# Fitting a minibinder to a DUF3108 protein

One phenylalanine on a strand of the target meets all three helices of the starting binder. The target is a DUF3108 domain-containing protein from Alphaproteobacteria, and the binder has 70 residues.

Target sequence: MMRLAALTLTAILFALPASAQSWQPRDGDTLAFDVTRDGGEFGTHTVKFTRDGDTLTVKTDIALKVALGPITFFEYAHDVTERYRDGKLVWVGSRTKNEGKWKTLTAQAAEGGLNVKGDKFKGLLAGVVIPSTHWNRDEMDQPTMFSTETGEMLPMTVKDRGTESVKVGTQTIQAQRFDVDSDIDASFWYDAEGRWVKTYFETQGSKVEYRLRALPV

Starting binder: EEEDFDEKEAAIEKIFKNMDKKERKALLKFLEKFADFINKLGFGRHFGFGPDNKVFKRFKFLIKLLRENE

Computed backbone of the complex, before any changes:
């Protein structure tokens, strides 16, 4: 009795989903966000996926702008390319435009980790590195962020806040919320397939929201 | 053309001259709040991106210049 009941309970517990799973992007998938600041236009954040055989290429394009009438007060661009072979990160390349100059980062898989040449870090990062481009839900399981702008590893604490409703276009879906405590506290939402669907943070009295235009189909 | 902060400063200064006293005060308040927000974004970097500290420093200089011409 006790042994059969314990095995049955154990099987039920292991079969129950507790969190969003890792998403496996397909060739041609896109995550496109409108980014707002205090309800106004702030920019766009787009992630595009290309699959060719055992290679996955992920291209992230970030463009932020603040203008008042004809005057642009702020403009920022960040482009990232990630390459994976057989599910393992093999290369990262990025560009950042701020003050009219482009700065670059490269990182290459090497024995024991990722060899980084960044603005604020050059060297080997040991172990598994997940670039902080947010599309990979497994980022929320890490104790650190890897900055694709600078190459720095930044500490963070992540809390799972459970599932709540999120609007994506005209749909309402269920998504798992993670609260990230770091230099800026932010919240990230992933749907049941592990797709990134929303981000929100507030700092210095400004509210920033990432709204996904549509789920990949 | 690539964005140059000096060109932005010149454009803001021109518009500032054509504002009344109330409008000038509102613009300065906006610029100060926005500079703090951008500085925090660059300092944070936990999203894998963010503005450089240089943008914040140039905003602070612009605010100082505009106050001297207030």
């Amino acid at each position: 009795m006790m042994r059969l009941a314990a095995l049955t309970l154990t099987a039920i517990l292991f079969a129950l989903p507790a969190s969003a799973q890792s998403w496996q992007p397909r060739d041609g998938d896109t995550l496109a966000f409108d980014v707002t600041r205090d309800g106004g236009e702030f920019g766009t954040h787009t992630v595009k996926f290309t699959r060719d055989g055992d290679t996955l290429t992920v291209k992230t394009d970030i463009a932020l702008k603040v203008a008042l009438g004809p005057i642009t007060f702020f403009e920022y661009a960040h482009d990232v390319t990630e390459r994976y072979r057989d599910g393992k990160l093999v290369w990262v390349g990025s560009r950042t435009k701020n003050e009219g100059k482009w700065k670059t980062l490269t990182a290459q898989a090497a024995e024991g980790g990722l060899n980084v040449k960044g603005d604020k870090f050059k060297g080997l990062l040991a172990g598994v590195v997940i670039p902080s481009t947010h599309w990979n839900r497994d980022e929320m399981d890490q104790p650190t962020m890897f900055s694709t702008e600078t190459g720095e590893m930044l500490p963070m604490t992540v809390k799972d806040r459970g599932t709540e409703s999120v609007k994506v276009g005209t749909q309402t879906i269920q998504a798992q919320r993670f609260d990230v405590d770091s230099d800026i506290d932010a919240s990230f939402w992933y749907d049941a397939e592990g797709r990134w669907v929303k981000t929100y943070f507030e700092t210095q009295g400004s509210k920033v929201e990432y709204r996904l235009r549509a789920l990949p189909v | 053309e690539e964005e140059d902060f000096d060109e932005k400063e010149a454009a803001i200064e021109k518009i500032f001259k054509n504002m009344d006293k109330k409008e000038r005060k509102a613009l300065l308040k906006f610029l100060e709040k926005f500079a703090d927000f951008i500085n925090k974004l660059g300092f944070g970097r936990h999203f894998g991106f963010g503005p450089d500290n240089k943008v914040f420093k140039r905003f602070k200089f612009l605010i100082k210049l505009l106050r001297e011409n207030e």

That phenylalanine is target F73. Every structure and outcome here comes from computation, not measurement. Each design mutates the template, meaning the best binder so far, and replaces it only if predicted to improve on it. Residues belong to the binder unless marked as the target's.

## The loop after helix 2 and its neighbours

Problem 1. Do F to M at loop position 47 and V to E at position 55 in helix 3 leave predicted binding unchanged?

Solution. Yes, essentially. Residue 47 trades target A186, F188 and F201 for target H134 and M145. E55 adds a salt bridge to target K101, but together the mutations bring no net gain.

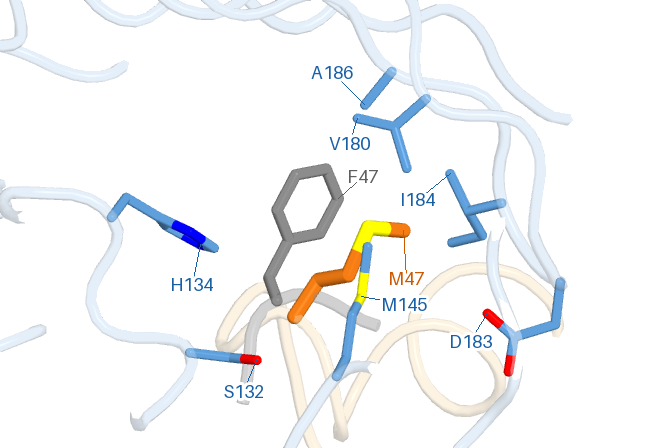
F to M at position 47, with the old side chain gray, the new one orange and target residues, including H134 and M145, blue. The close-ups each come from a single predicted structure, whose polar contacts are dashed; the text follows the consensus of the predictions, so the two can differ.

Problem 2. Helix 2 takes F to L at position 34, L to V at 41 and G to S at 44. Is predicted binding better, worse or tied?

Solution. Better, and this becomes the template. L34 keeps target V66 and exchanges target R37 and F74 for F73. V41 shifts from target F201 to I184, while S44 supplies a hydroxyl and hydrogen-bonds to target D183. Any of the three could be responsible.

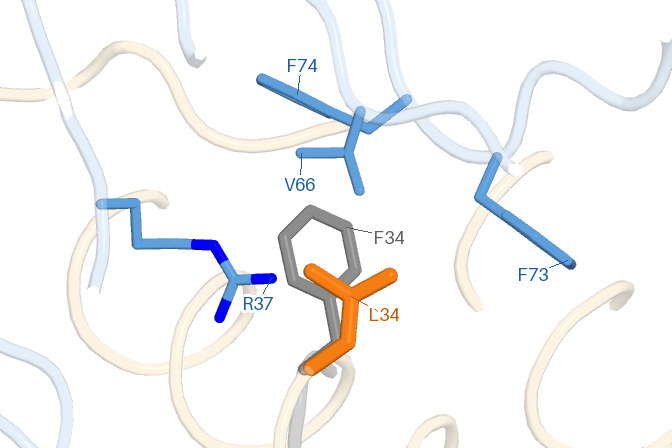
F to L at position 34, near target R37, V66, F73 and F74.

Problem 3. Is a helix 2 design with F to W at position 30, F to I at 37 and F to L at 43 predicted to outperform the template?

Solution. No, it falls far short, and no reliable placement emerges. The template's F37 lies among target R37, F42, F201, T203, S206 and V208. Isoleucine may fill that space poorly, or the bulkier W30 may crowd target V66, L68 and F73.

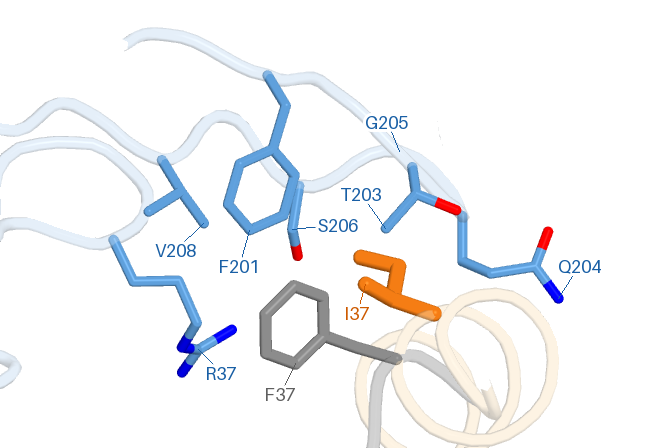
F to I at position 37, overlaid on the earlier pose beside target R37, T203 and V208.

Problem 4. What do I to M at position 12 in helix 1, F to M at 47 and K to D at 54 in helix 3 do to the complex's predicted strength?

Solution. Nothing notable. M12 still rests against target I71, and residue 54 makes no lasting contact either way. M47 keeps target I184 and A186 and swaps target F188 for F201, suggesting that a flexible nonpolar chain can stand in for the ring.

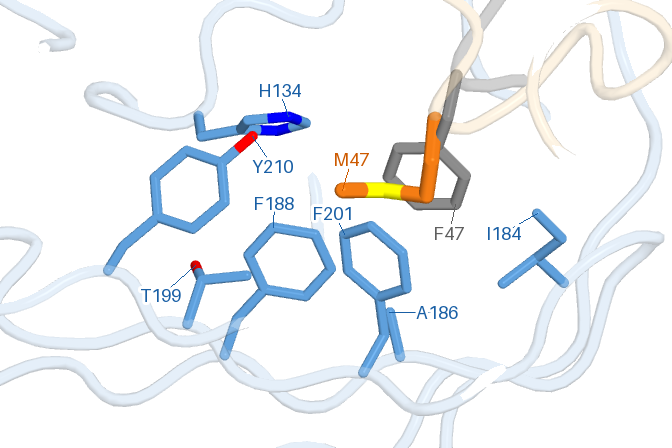
F to M at position 47, near target I184, A186, F188 and F201.

Problem 5. Which is predicted to bind more tightly, the template or a design with K to E at position 22, F to K at 43 and F to M at 47?

Solution. The new design, which becomes the template. M47 touches target I184 and F201, while E22 and K43, both in helix 2, have no steady partner. The contacts do not explain the gain, and earlier designs with M47 only tie.

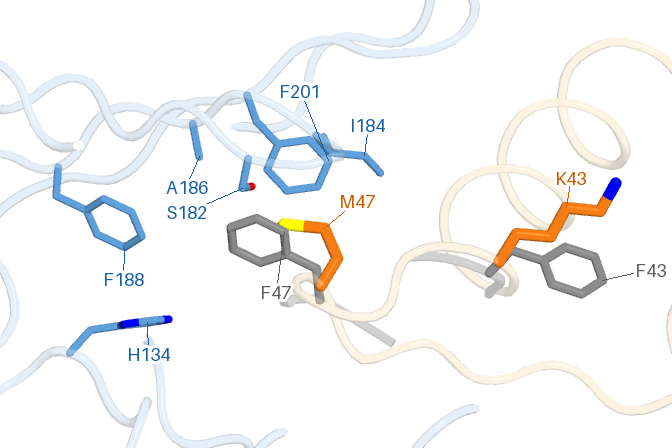
F to M at position 47 and F to K at 43, with target I184, F188 and F201.

Problem 6. Do A to K at position 10 in helix 1, with H to M at 46 and P to K at 51 in the loop, leave predicted binding unchanged?

Solution. Yes, roughly. M46 loses histidine's hydrogen bonds to target P155 and D183 but keeps its packing and adds target I184. A new salt bridge from R45 to target D183 may help compensate. Neither lysine engages the target.

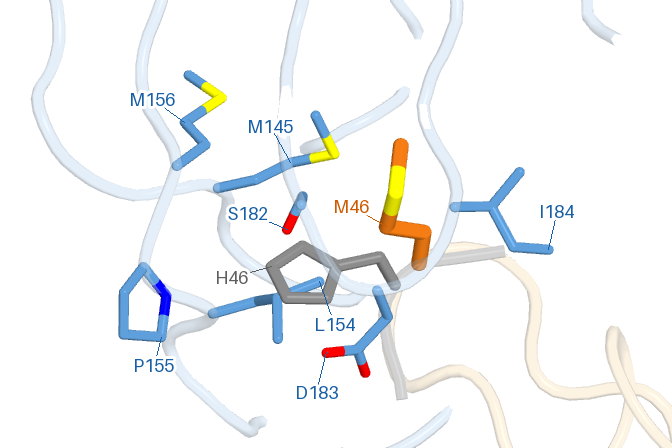
H to M at position 46, near target M145, L154, P155 and D183.

Problem 7. Tag the prediction for F to L at position 37 with R to Y at loop position 45: better, worse or tie?

Solution. Far worse, with no dependable model of the complex. The mutations remove both the extensively packed F37 ring and the charge that pairs R45 with target E152. Either loss could matter.

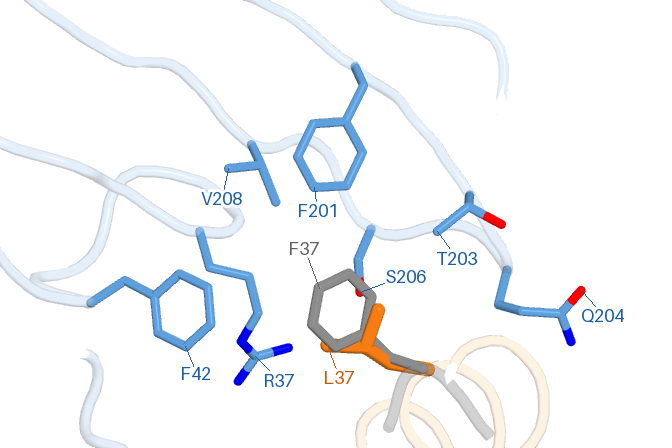
F to L at position 37, overlaid on the earlier pose beside target R37, F42 and F201.

## Around target N98, E99 and D183

Problem 8. Is a design with E to N at position 3, G to S at loop position 50 and R to K at 58 in helix 3 expected to outperform the template?

Solution. No, they are on par. Residue 50 bonds to target N98 through its backbone, which serine can also do. K58 preserves the positive charge and the salt bridge to target E99, while N3, near the chain's start, has no partner.

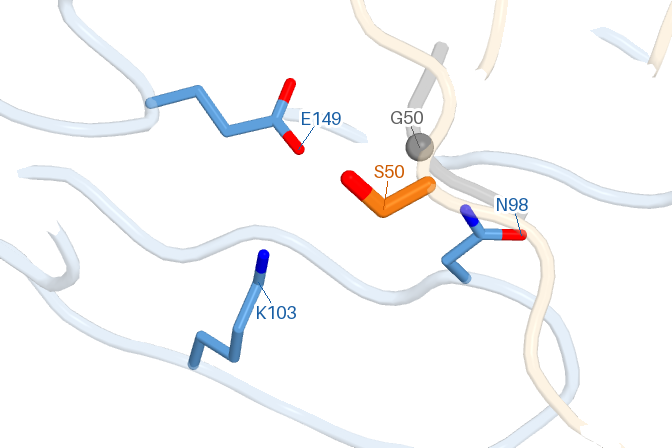
G to S at position 50, near target N98, K103 and E149.

Problem 9. What do I to L at position 38 in helix 2 and V to E at 55 do to the complex's predicted strength?

Solution. They strengthen it, and both join the template. L38 stays against target F74. E55 pairs with target K101 despite the nearby like charge of target E99, and I12 and I15 gain packing on target F73 and I71 respectively. The same salt bridge accompanies a tie in design 1, so it may not suffice alone.

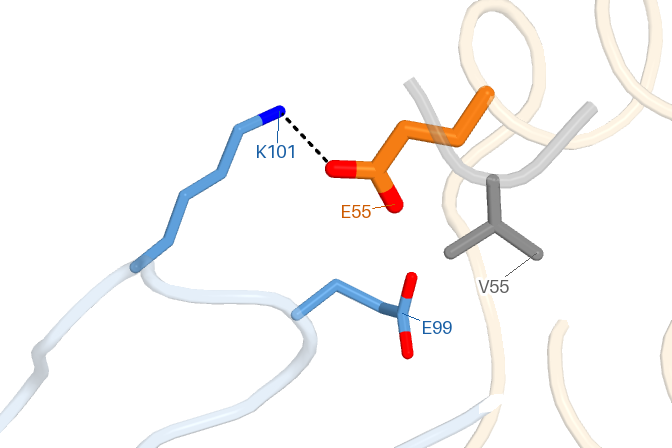
V to E at position 55, beside target E99 and K101.

Problem 10. Compare the template with a design carrying D to R at position 4, K to E at 40 in helix 2 and P to A at 51. Which is predicted to bind more tightly?

Solution. The template. K40 lies along target I184, T203 and Q204, whereas E40 retains only the last. Its negative charge may be unwelcome near target D183, which loses hydrogen bonds to S44 and the H46 backbone. Positions 4 and 51 make little or no contact.

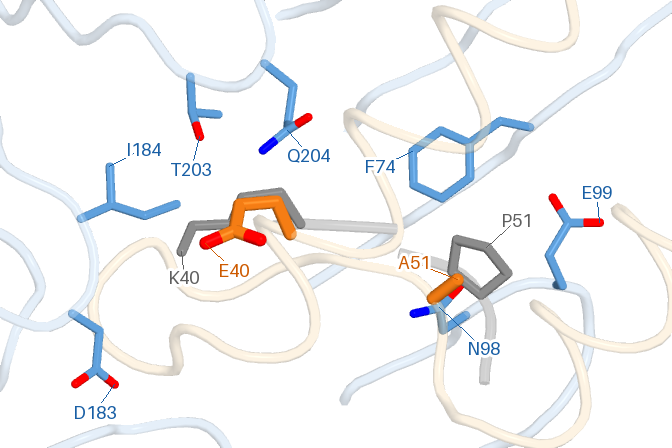
K to E at position 40 and P to A at 51, with target N98, D183, I184 and Q204.

## The middle of helix 2

Problem 11. Do A to M at position 11 in helix 1, K to H at 33 and F to Y at 37 leave predicted binding unchanged?

Solution. No, it goes down. H33 replaces a salt bridge to target D38 with a hydrogen bond, Y37 loses packing on target R37, and M11 reaches target P70. Tyrosine's hydroxyl may suit the site poorly, though its effect is not isolated.

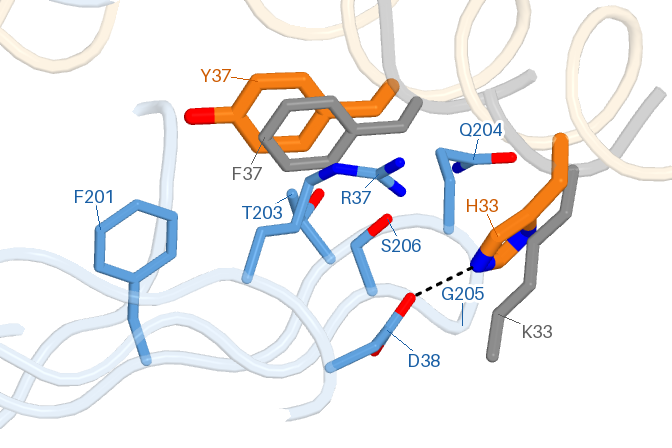
F to Y at position 37 and K to H at 33, near target R37, D38 and S206.

Problem 12. A design has K to S at position 33, L to D at 34 and D to Y at loop position 52. Is predicted binding better, worse or tied?

Solution. Far worse, and the binder cannot be placed reliably. The side chains forming salt bridges to target D38 and K101 are gone. Aspartate also puts a charge where L34 meets the nonpolar target V66 and F73, which is probably costly to bury.

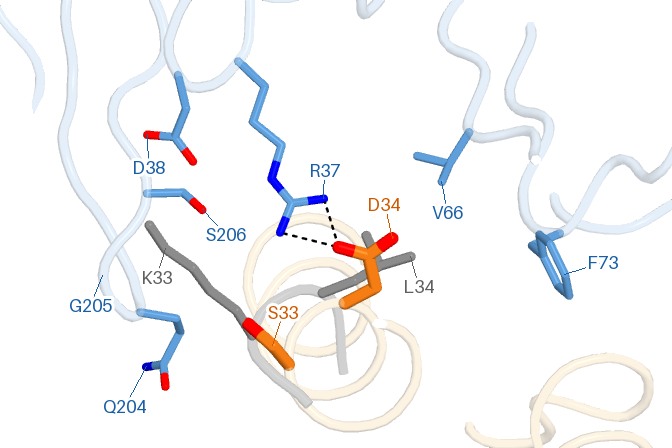
K to S at position 33 and L to D at 34, near target D38, V66 and F73.

## The loop and the surface around target M145 and Y76

Problem 13. Is a design with I to E at position 15 in helix 1 and H to L at 46 predicted to outperform the template?

Solution. No, it underperforms. L46 loses histidine's hydrogen bonds to target P155 and D183 and retains packing only against target M145 and S182. E15 still touches the nonpolar target I71, likely a poor partner for a carboxylate.

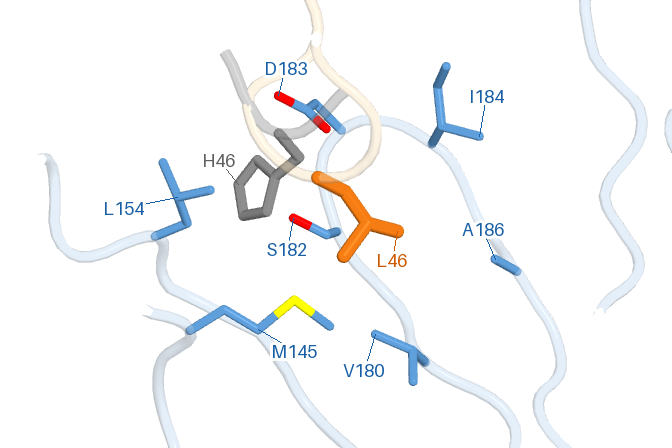
H to L at position 46, near target M145, L154, S182 and D183.

Problem 14. What do K to Y at position 33, L to W at 34 and G to F at loop position 48 do to the complex's predicted strength?

Solution. They weaken it. F48 reaches target H134, T199, F201 and Y210, and W34 adds target R37 and F42. However, the binder shifts, F37 loses target F201, and Y33 cannot keep the salt bridge to target D38. The added rings may displace useful packing.

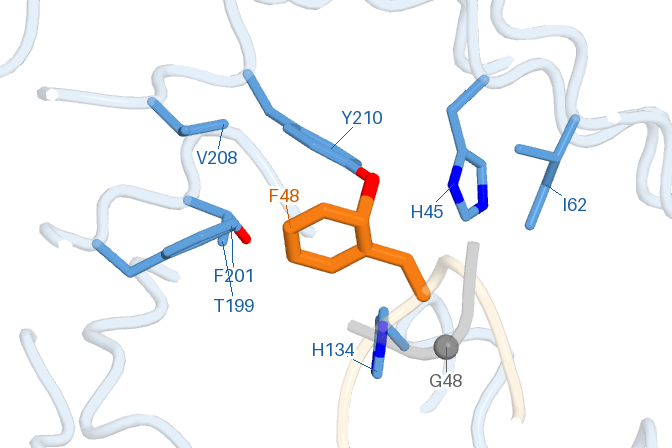
G to F at position 48, near target H134, F201 and Y210, with the old binder overlaid on the new pose.

Problem 15. Which is predicted to bind more tightly, the template or a design with R to G at position 45 and H to L at 46?

Solution. The new design, which becomes the template. The salt bridge to target E152 disappears, but the binder shifts and L46 settles against target M145, I184, A186, F188 and F201, its backbone bonding to target H134. L46 misses most of this nonpolar pocket in design 13, so glycine's flexibility may let it enter, although that design also differs at position 15.

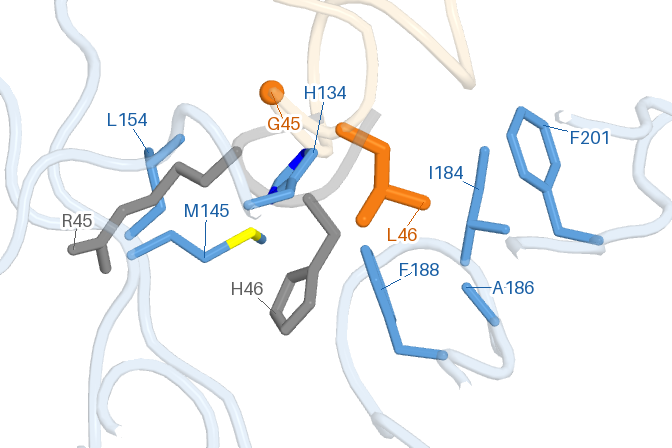
H to L at position 46 and R to G at 45, near target M145, F188 and F201, with the old binder overlaid on the new pose.

Problem 16. Do K to Y at position 40, F to Y at loop position 49 and F to Y at 56 in helix 3 leave predicted binding unchanged?

Solution. No, it drops sharply. Y40 preserves lysine's contacts, and Y56 loses only a glancing one. Y49, however, loses target L64 and Y76, and L46 loses part of its pocket. The extra hydroxyl at 49 may unsettle the loop.

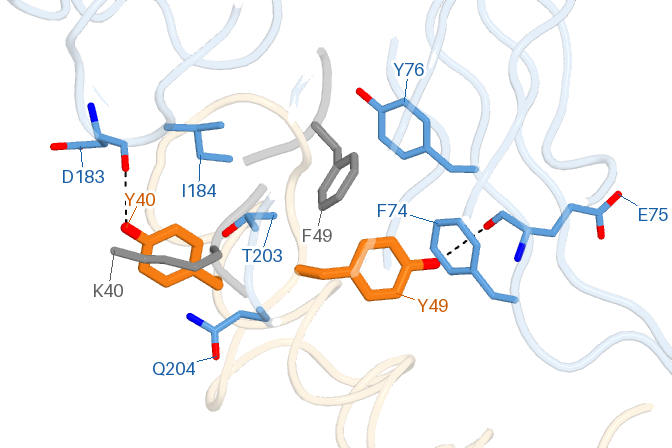
K to Y at position 40 and F to Y at 49, with target F74, Y76, I184 and T203.

Problem 17. Tag the prediction for L to R at position 27 in helix 2, S to D at 44 and L to M at 46: better, worse or tie?

Solution. Far worse. M46 retains only target M145, and M47 loses target F42, L64 and V208. D44 sits against the like-charged target D183, and R27 against the nonpolar target L68. Methionine at 46 is tolerated in design 6, so the harm may lie in undoing leucine's newer fit or in the added charges.

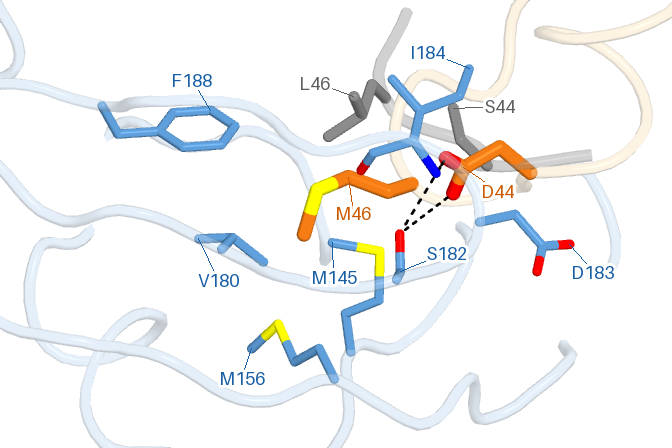
L to M at position 46 and S to D at 44, near target M145, D183 and I184.

## The whole interface

Design 15 is the overall best, predicted to bind far better than the start, with a confidently modelled interface. It accumulates the mutations of designs 2, 5, 9 and 15.

Final binder: EEEDFDEKEAAIEKIFKNMDKEERKALLKFLEKLADFLNKVGKSGLMGFGPDNKEFKRFKFLIKLLRENE

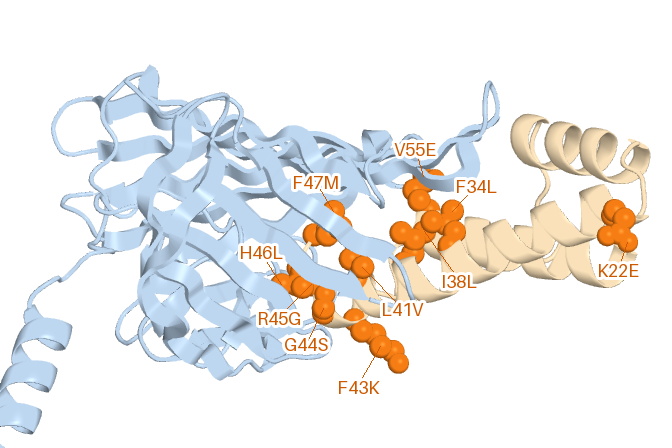
The final complex, with the target pale blue, the binder pale orange and side chains that differ from the start as orange spheres.

The predictions favor a nonpolar loop lying against the target's strands: L46 in the pocket around target F188, M47 against target F42 and F201, and F49 on target L64, F74 and Y76. A flexible G45 may enable this fit. In helix 2 they favor phenylalanine at 37, modest aliphatic side chains at 34, 38 and 41, and K40 and S44 near target D183 and I184. I12, L31, F59 and L62 supply nonpolar cover for target F73.

Because the mutations come in groups, the cautions are inferences. The predictions disfavor replacing F37, adding a hydroxyl at 49, placing large rings at 34 and 48 together, putting charges at nonpolar positions 15, 27 and 34, and bringing acidic side chains toward target D183.